The target is the receiver domain of a CheY-like response regulator from Acaryochloris. The site lies where two helices and their neighboring loops meet, and the binder is a 66-residue miniprotein.

Target sequence: MKLLLVEDDLADIELTQNGVQRSQAAIDLDWVVDGQSALSYLLREGEYQQKSLPSMILLDLNLPGIHGLQVLETIKQNDAFRMIPVIIFTTSDADRDIQKAYELGANCFIQKPASLSQYISTITSISTYWTKIAKLPIKS

Starting binder: MKYLIIIQDPNGNRIYMYIDSDDDELEISFVDADGNEISFEVSKNARRAVVEFGDRTYKVRVFRVD

Predicted structure:
């Protein structure tokens, strides 16, 4: 199962790797550091020509350049990508962001915990749920 | 309360600091890989911050340690 992480902060990327590893789920974790790279990854453009579509996307809203809500909207408006579950994982807990994300087709909205241990356990829970409980439309 | 502070320099080198403080501001001092002395304050509630010294930029991430 391929997970695409869209995250600009290296500390957050490292913690996501840790949480995925602790879950012992069969996850192939790839990441990109901005919204444009996320779109290029999905379109298999440039350095991403050899990439396959992810089975799910973990998306931060606070990205340099293109905002995460715009990335989400673009993904969900494209027939080739809209079936891919998009899980928002972000520091925001603003009602406006939550409402907008679900209106645009997010499958889940999760606020990043402030606690280190809760951050890692949250990633582990996401990994376990989407590999062992949920069914995914794209198998990889 | 204990906090994990992760500081990344412009070259991607990272420093991990555990700070035990009840203050609202975390006062951080270190020497980077090039020998520059760096000191700044960051709110324990900031989650992340960007610190600039001249033309050098440091990215800061803050976690509470339970």
């Amino acid at each position: 199962m391929k997970l695409l992480l869209v995250e600009d902060d290296l500390a957050d990327i490292e913690l996501t790797q840790n949480g995925v590893q602790r879950s012992q789920a069969a996850i192939d974790l790839d990441w990109v550091v901005d919204g444009q790279s996320a779109l290029s990854y999905l379109l298999r453009e440039g350095e991403y020509q050899q990439k396959s579509l992810p089975s799910m996307i973990l998306l931060d809203l606070n990205l340099p350049g293109i905002h995460g809500l715009q990335v989400l909207e673009t993904i969900k408006q494209n027939d080739a990508f809209r079936m891919i579950p998009v899980i928002i994982f972000t520091t925001s807990d603003a009602d406006r962001d939550i409402q907008k994300a679900y209106e645009l087709g997010a499958n889940c909205f999760i606020q990043k915990p402030a606690s280190l241990s809760q951050y890692i356990s949250t990633i582990t829970s996401i990994s376990t749920y989407w590999t062992k409980i949920a069914k995914l439309p794209i198998k990889s | 309360m204990k906090y994990l502070i992760i500081i990344q320099d412009p070259n991607g080198n990272r420093i991990y600091m555990y700070i035990d403080s009840d203050d609202d501001e975390l006062e951080i001092s270190f020497v980077d890989a090039d020998g520059n002395e760096i000191s700044f304050e960051v709110s324990k509630n900031a989650r992340r911050a960007v610190v600039e010294f001249g033309d050098r930029t440091y990215k800061v991430r803050v976690f509470r340690v339970d």

On the target, an acidic patch around D9 and D12 adjoins the nonpolar L10, A11, L15 and L116, with a loop running from K112 to S115 alongside. All structures and binding effects described here are predicted by computation, not measured in a laboratory. Each candidate is made from the baseline, the best design so far, and compared with it. Edited positions always belong to the binder.

Candidate 1 changes K to R at position 59, a strand residue that only grazes target D8. The edit is predicted to be tolerated, with no gain, so the baseline stands. The arginine forms a salt bridge with D8, which appears to add little at this edge of the site.

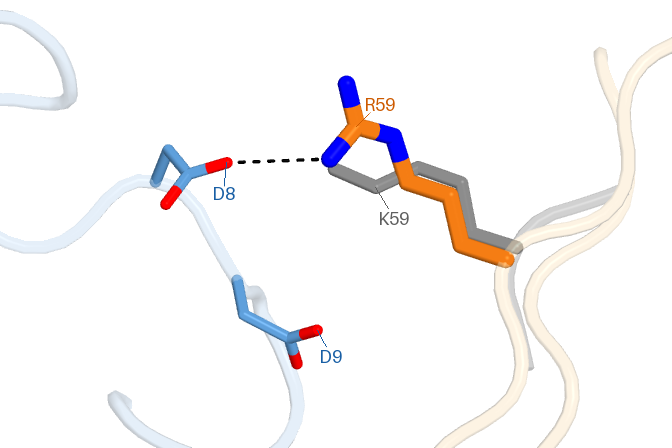
K to R at position 59 near target D8 and D9, with the old side chain gray, the new one orange and target residues blue. In every panel, a dashed line is a polar contact in that particular model; the description keeps to bonds found in a majority of the models.

Candidate 2 combines I to V at position 6, R to Y at position 14 and R to H at position 47. The isoleucine packs against target A11, the first arginine pairs with E14, and the second hydrogen-bonds to the K112 backbone while resting on A114. The combination is disfavored by the calculation. No reliable pose emerges, and the loss cannot be assigned to one edit.

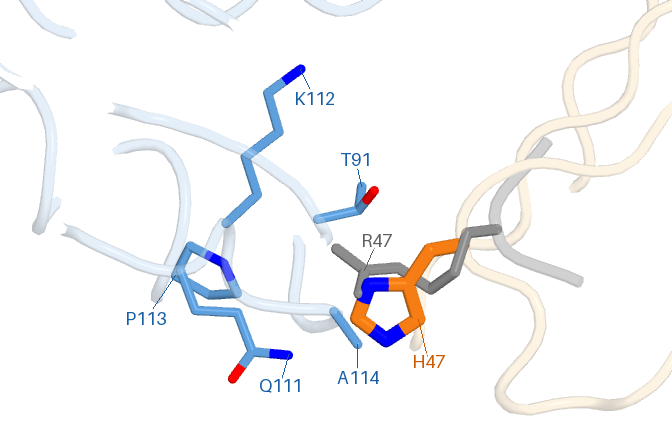
R to H at position 47, beside target K112, P113 and A114.

Candidate 3 changes Q to N at position 8, which lies against target L10. This is predicted to be harmless, and the baseline stays. The shorter amide still reaches L10, while binder K59 picks up a salt bridge with target D8.

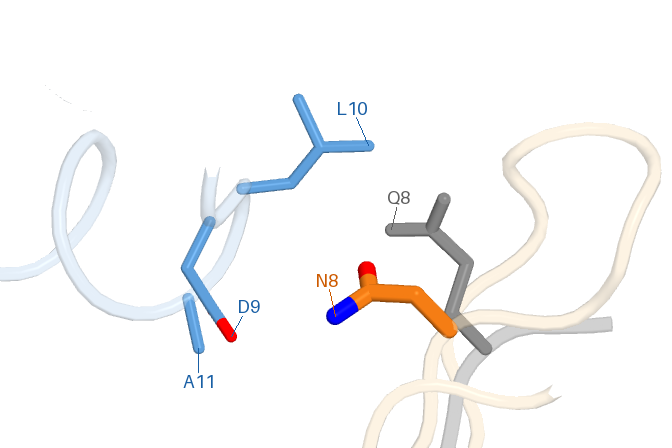
Q to N at position 8, with target D9, L10 and A11.

Candidate 4 makes a single edit, R to I at position 47, the loop residue touching target K112 and A114. It is expected to be a weaker binder. Its pose is uncertain, but an isoleucine side chain cannot donate a hydrogen bond, so losing the link to the K112 backbone is a plausible cause.

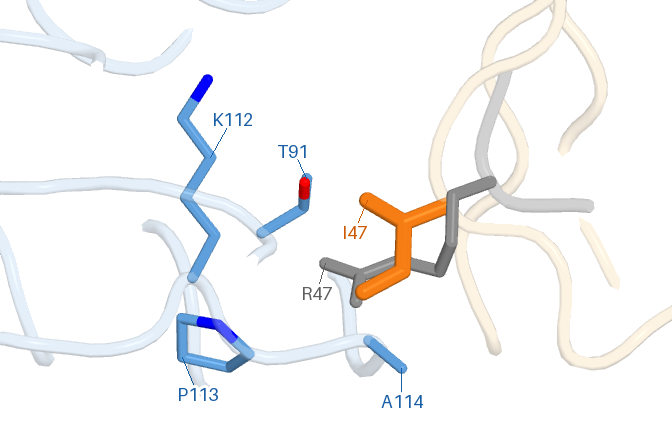
R to I at position 47, near target T91, K112, P113 and A114.

Candidate 5 pairs R to V at position 47 with R to N at position 64. The former arginine contacts target K112 and A114; the latter lies against S115 and makes backbone-to-backbone hydrogen bonds with A114 and L116. The pair is predicted to be damaging. No dependable pose results, and although the loss fits a need for binder R47, the second edit may contribute.

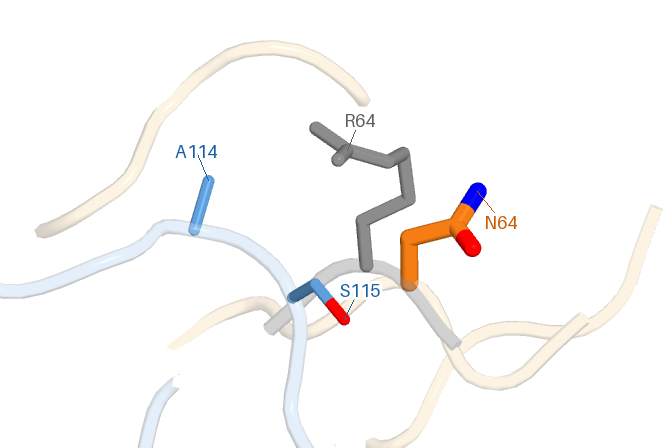
R to N at position 64, next to target A114 and S115.

Candidate 6 carries R to K at position 14, F to W at position 63 and R to I at position 64. The old residues respectively pair with target E14, pack among L15, L116 and Y119, and bond to the backbone of A114 and L116. The calculation disfavors this set and yields no convincing pose. Tryptophan may be too bulky for that nonpolar patch, though it is not tested alone.

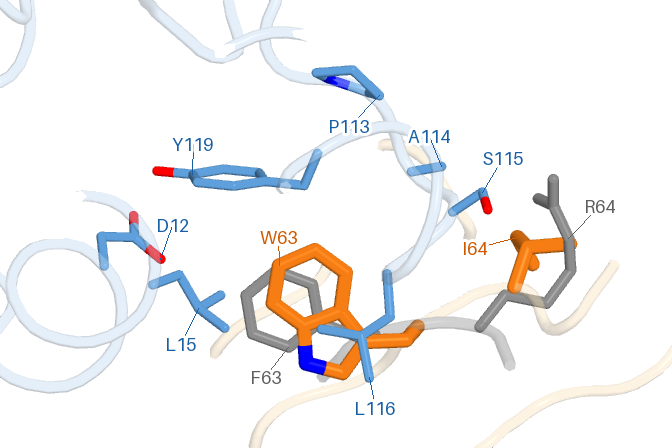
F to W at position 63 and R to I at position 64, with target L15, A114, S115, L116 and Y119.

Candidate 7 changes D to N at position 66, the binder's terminal residue, which hydrogen-bonds to target S115. The edit is predicted to be harmful, and the pose becomes uncertain. Asparagine is similar in size but neutral, suggesting that a charged carboxylate is the better partner for the serine.

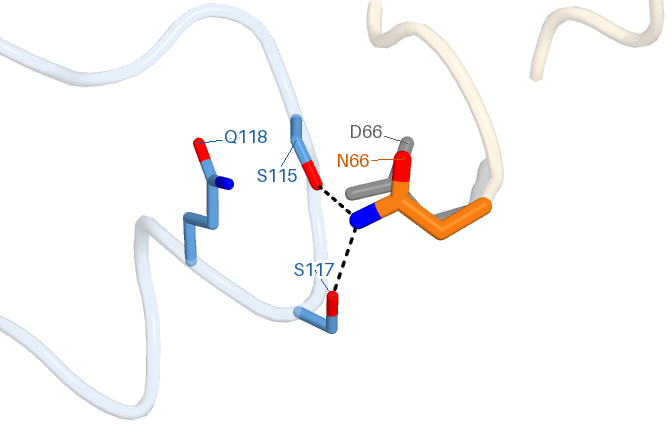
D to N at position 66, near target S115, S117 and Q118.

Candidate 8 brings together R to L at position 14, K to R at position 59 and F to L at position 63. The old residues form a salt bridge with target E14, graze D8, and pack among L15, L116 and Y119, respectively. This design is expected to be a stronger binder and becomes the baseline, with all three edits.

Binder L14 now lies against target L10, binder L63 keeps the phenylalanine's partners, and binder R59 makes no lasting contact. Binder R48 also shifts from target D8 toward D9 and D12. Better nonpolar fit is a reasonable explanation, but neither leucine is tested separately.

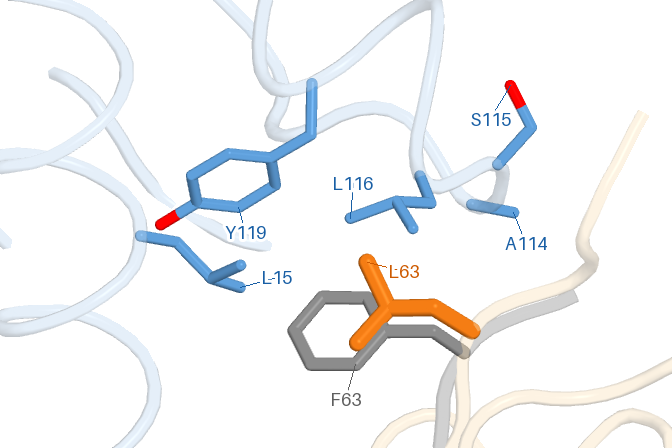
F to L at position 63, among target L15, L116 and Y119.

Candidate 9 changes L to V at position 14, R to F at position 61 and L to V at position 63. The leucines cover target L10 and the L15, L116 and Y119 patch, while the arginine rests on A11 and pairs with D12. The result is predicted to be severely damaging. With no trustworthy pose, we can only infer that shortening both leucines and removing a salt bridge costs too much together.

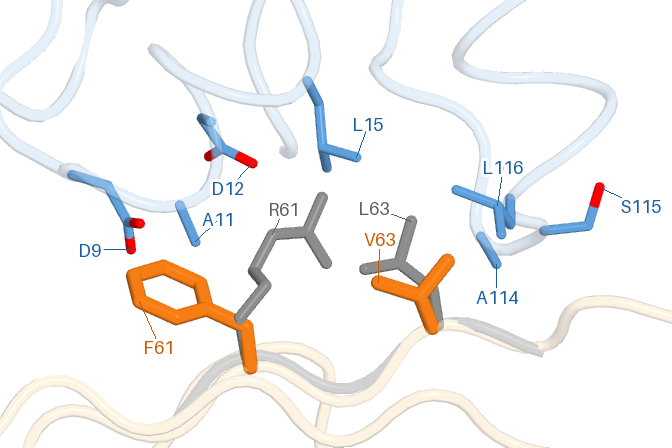
R to F at position 61 and L to V at position 63, overlaid on the baseline pose near target A11, D12, L15 and L116.

Candidate 10 changes L to I at position 4, which touches target L116. The calculation finds it about neutral, and the leucine stays. Isoleucine makes the same contact, so either shape seems to serve.

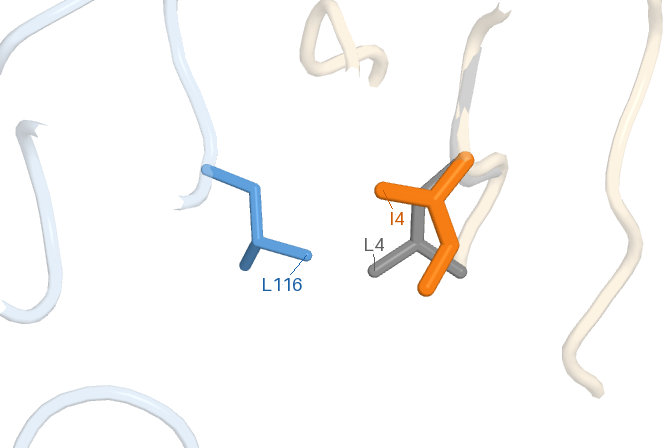
L to I at position 4, beside target L116.

Candidate 11 combines I to L at position 5, which has no stable target contact, with V to I at position 62, which only brushes target A114. The pair is predicted to be advantageous, and both edits enter the baseline. Neither gains a contact, although binder L63 now also touches target S115. The contacts do not really explain the gain; a subtle adjustment of the binder's strands is possible.

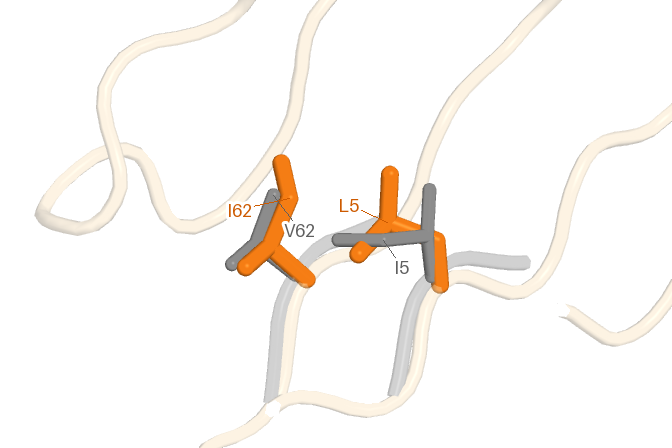
V to I at position 62 and I to L at position 5, with no target residue close enough to draw.

Candidate 12 has I to K at position 6, Q to N at position 8 and L to I at position 14. In the baseline these positions cover target A11 and L15, L10, and L10 and E14, respectively. It is expected to be a much weaker binder, and no reliable pose is found. Since the asparagine was harmless earlier, suspicion falls on placing a charge against nonpolar residues, or on the altered branching at position 14.

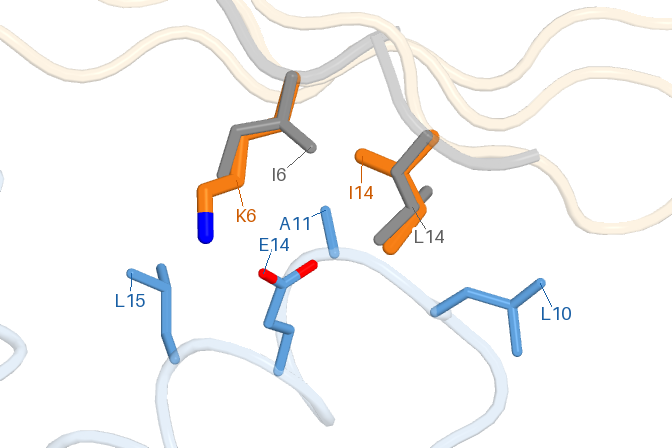
I to K at position 6 and L to I at position 14, with target L10, A11, E14 and L15.

Candidate 13 changes Q to Y at position 8, I to V at position 62 and L to I at position 63. The glutamine touches target L10, the isoleucine brushes A114, and the leucine packs among L15, S115, L116 and Y119. The calculation strongly disfavors the set and cannot place it with confidence. As in candidate 9, position 63 receives a beta-branched residue, which may fit poorly, but the other edits cloud that reading.

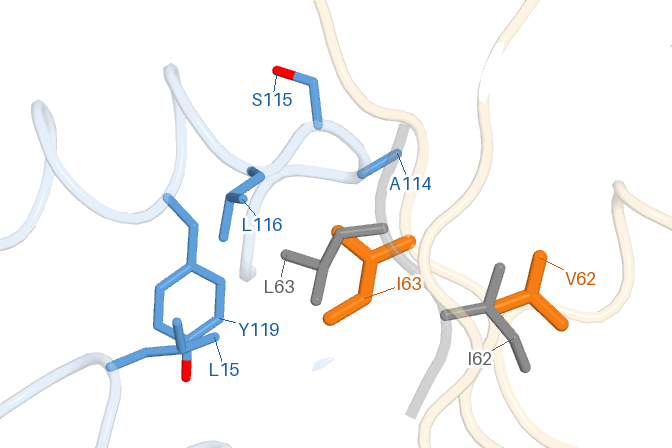
L to I at position 63 and I to V at position 62, near target L15, A114, L116 and Y119.

Candidate 14 pairs R to D at position 48 with R to I at position 64. The first arginine forms salt bridges with target E7, D9, D12 and D60 but sits near the positive K112; the second bonds through its backbone to A114 and L116. The pair is predicted to be tolerated, leaving the baseline unchanged.

Binder I64 keeps the backbone bonds, which need no particular side chain. Binder D48 has no steady partner, while binder R59 engages target D8 and binder R47 bonds to the target P113 backbone. These gains and relief from repulsion by K112 may offset the lost salt bridges.

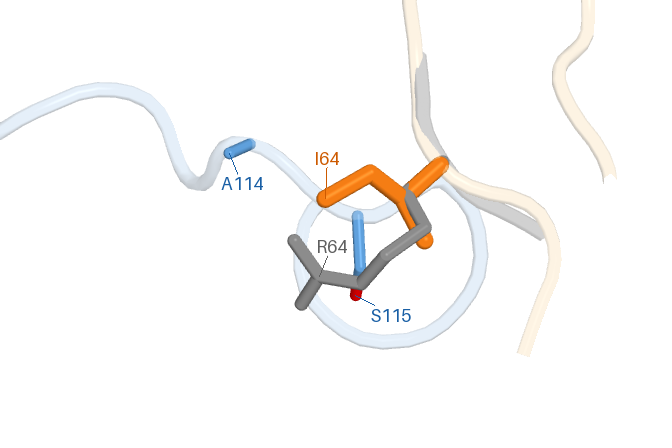
R to I at position 64, alongside target A114 and S115.

Candidate 15 changes R to S at position 61, where the arginine packs against target A11 and D12 and pairs with the latter. The edit is predicted to be harmful. Serine scarcely reaches D9 and A11, and binder R47 gives up its bond to the target K112 backbone to pair with D12. Position 61 seems to need length and positive charge.

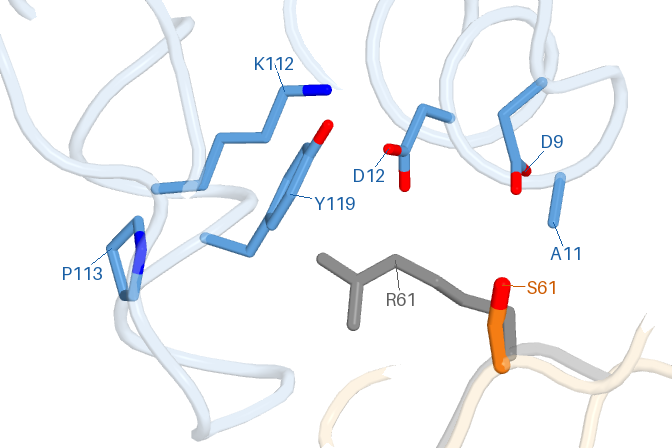
R to S at position 61, with target D9, A11, D12 and K112.

Candidate 16 changes R to Y at position 48, the arginine lying among the target's acidic residues and close to its K112. This is predicted to be highly advantageous and becomes the baseline. Tyrosine packs against target D9, D12 and T91 and hydrogen-bonds to both D12 and K112. Its neutral hydroxyl can donate and accept hydrogen bonds, which probably suits a spot where opposite charges meet.

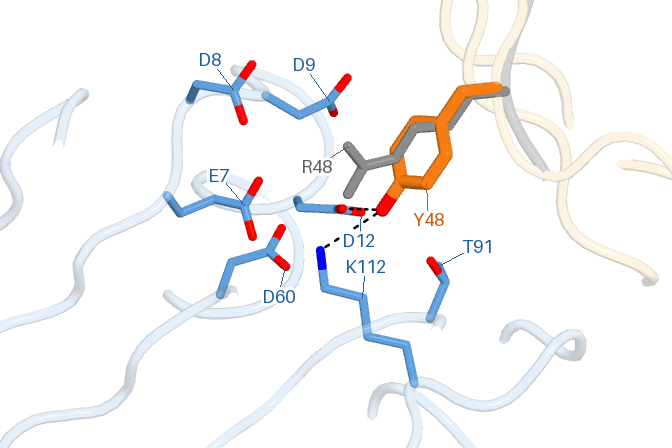
R to Y at position 48, near target D9, D12, D60, T91 and K112.

Candidate 17 changes Y to H at position 48, replacing the ring that contacts target D9, D12, T91 and K112. A weaker binder is expected. Histidine makes only a hydrogen bond to D9, and is probably too short to link D12 and K112.

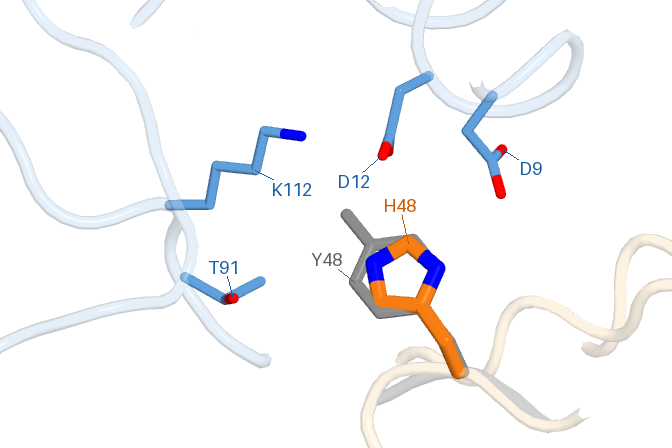
Y to H at position 48, with target D9, D12, T91 and K112.

Candidate 18 changes Y to F at position 48, removing just the hydroxyl that bonds to target D12 and K112. The edit is predicted to be very damaging. Phenylalanine merely brushes T91, and a new bond from binder R47 to the target P113 backbone does not compensate. The hydroxyl appears to be what holds the ring in this polar spot.

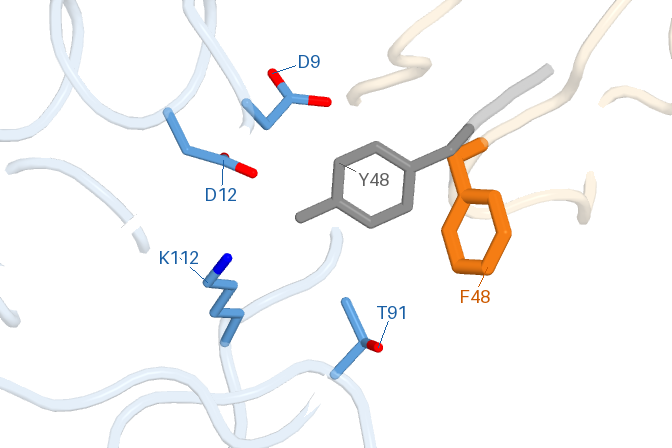
Y to F at position 48, with target D9, D12, T91 and K112.

Candidate 19 combines Y to D at position 48 with R to K at position 61. The tyrosine links target D12 and K112, and the arginine contacts A11 and D12. The pair is disfavored by the calculation. Binder K61 keeps those contacts and adds a salt bridge with target D9, but binder D48 sits near that same negative residue, and binder L63 loses target Y119. Losing the tyrosine is the likelier cause, though the edits are not separated.

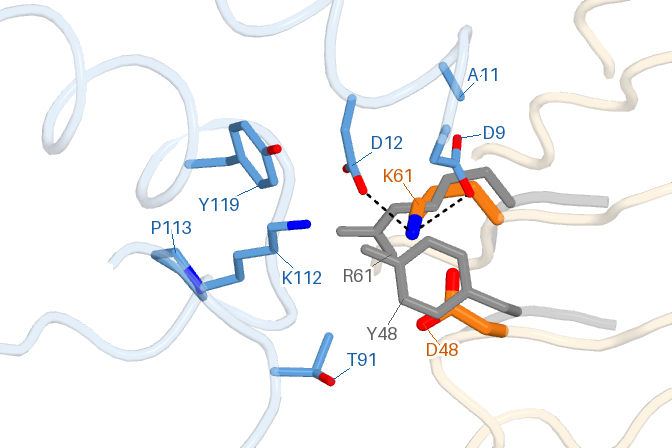
R to K at position 61 and Y to D at position 48, near target D9, A11, D12 and K112.

The best design overall is candidate 16, which has a confidently modelled interface and is predicted to bind much better than the start. It carries L5, L14, Y48, R59, I62 and L63 as its edited residues.

Final binder: MKYLLIIQDPNGNLIYMYIDSDDDELEISFVDADGNEISFEVSKNARYAVVEFGDRTYRVRILRVD

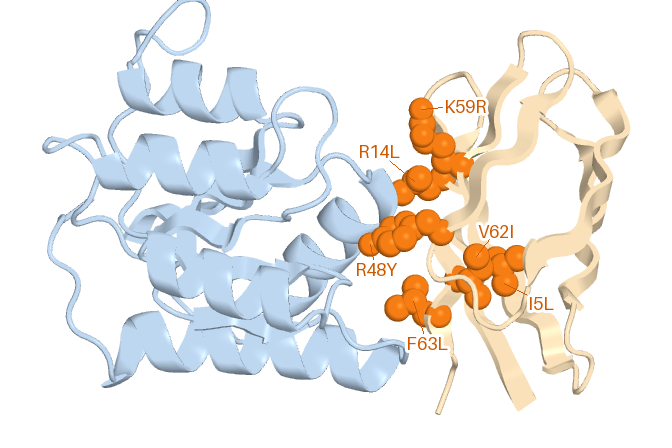
The final complex, with the target pale blue, the binder pale orange and side chains that differ from the start as orange spheres.

For this target, the predictions most clearly favor tyrosine at binder position 48, linking target D12 and K112; phenylalanine and histidine are poor substitutes. They also favor a long, positive residue at position 61 for target D12, arginine at position 47 for the target K112 backbone, and aspartate at position 66 for target S115 and S117. Position 64 appears to work mainly through its backbone.

On the nonpolar side, the favored design has leucine at positions 14 and 63, isoleucine at position 6 and either residue at position 4, covering target L10, A11, L15, L116 and Y119. Charge at position 6 and bulky or beta-branched residues at position 63 are best avoided, though that evidence comes only from combined edits. Extra salt bridges to the acidic patch do not by themselves improve predicted binding.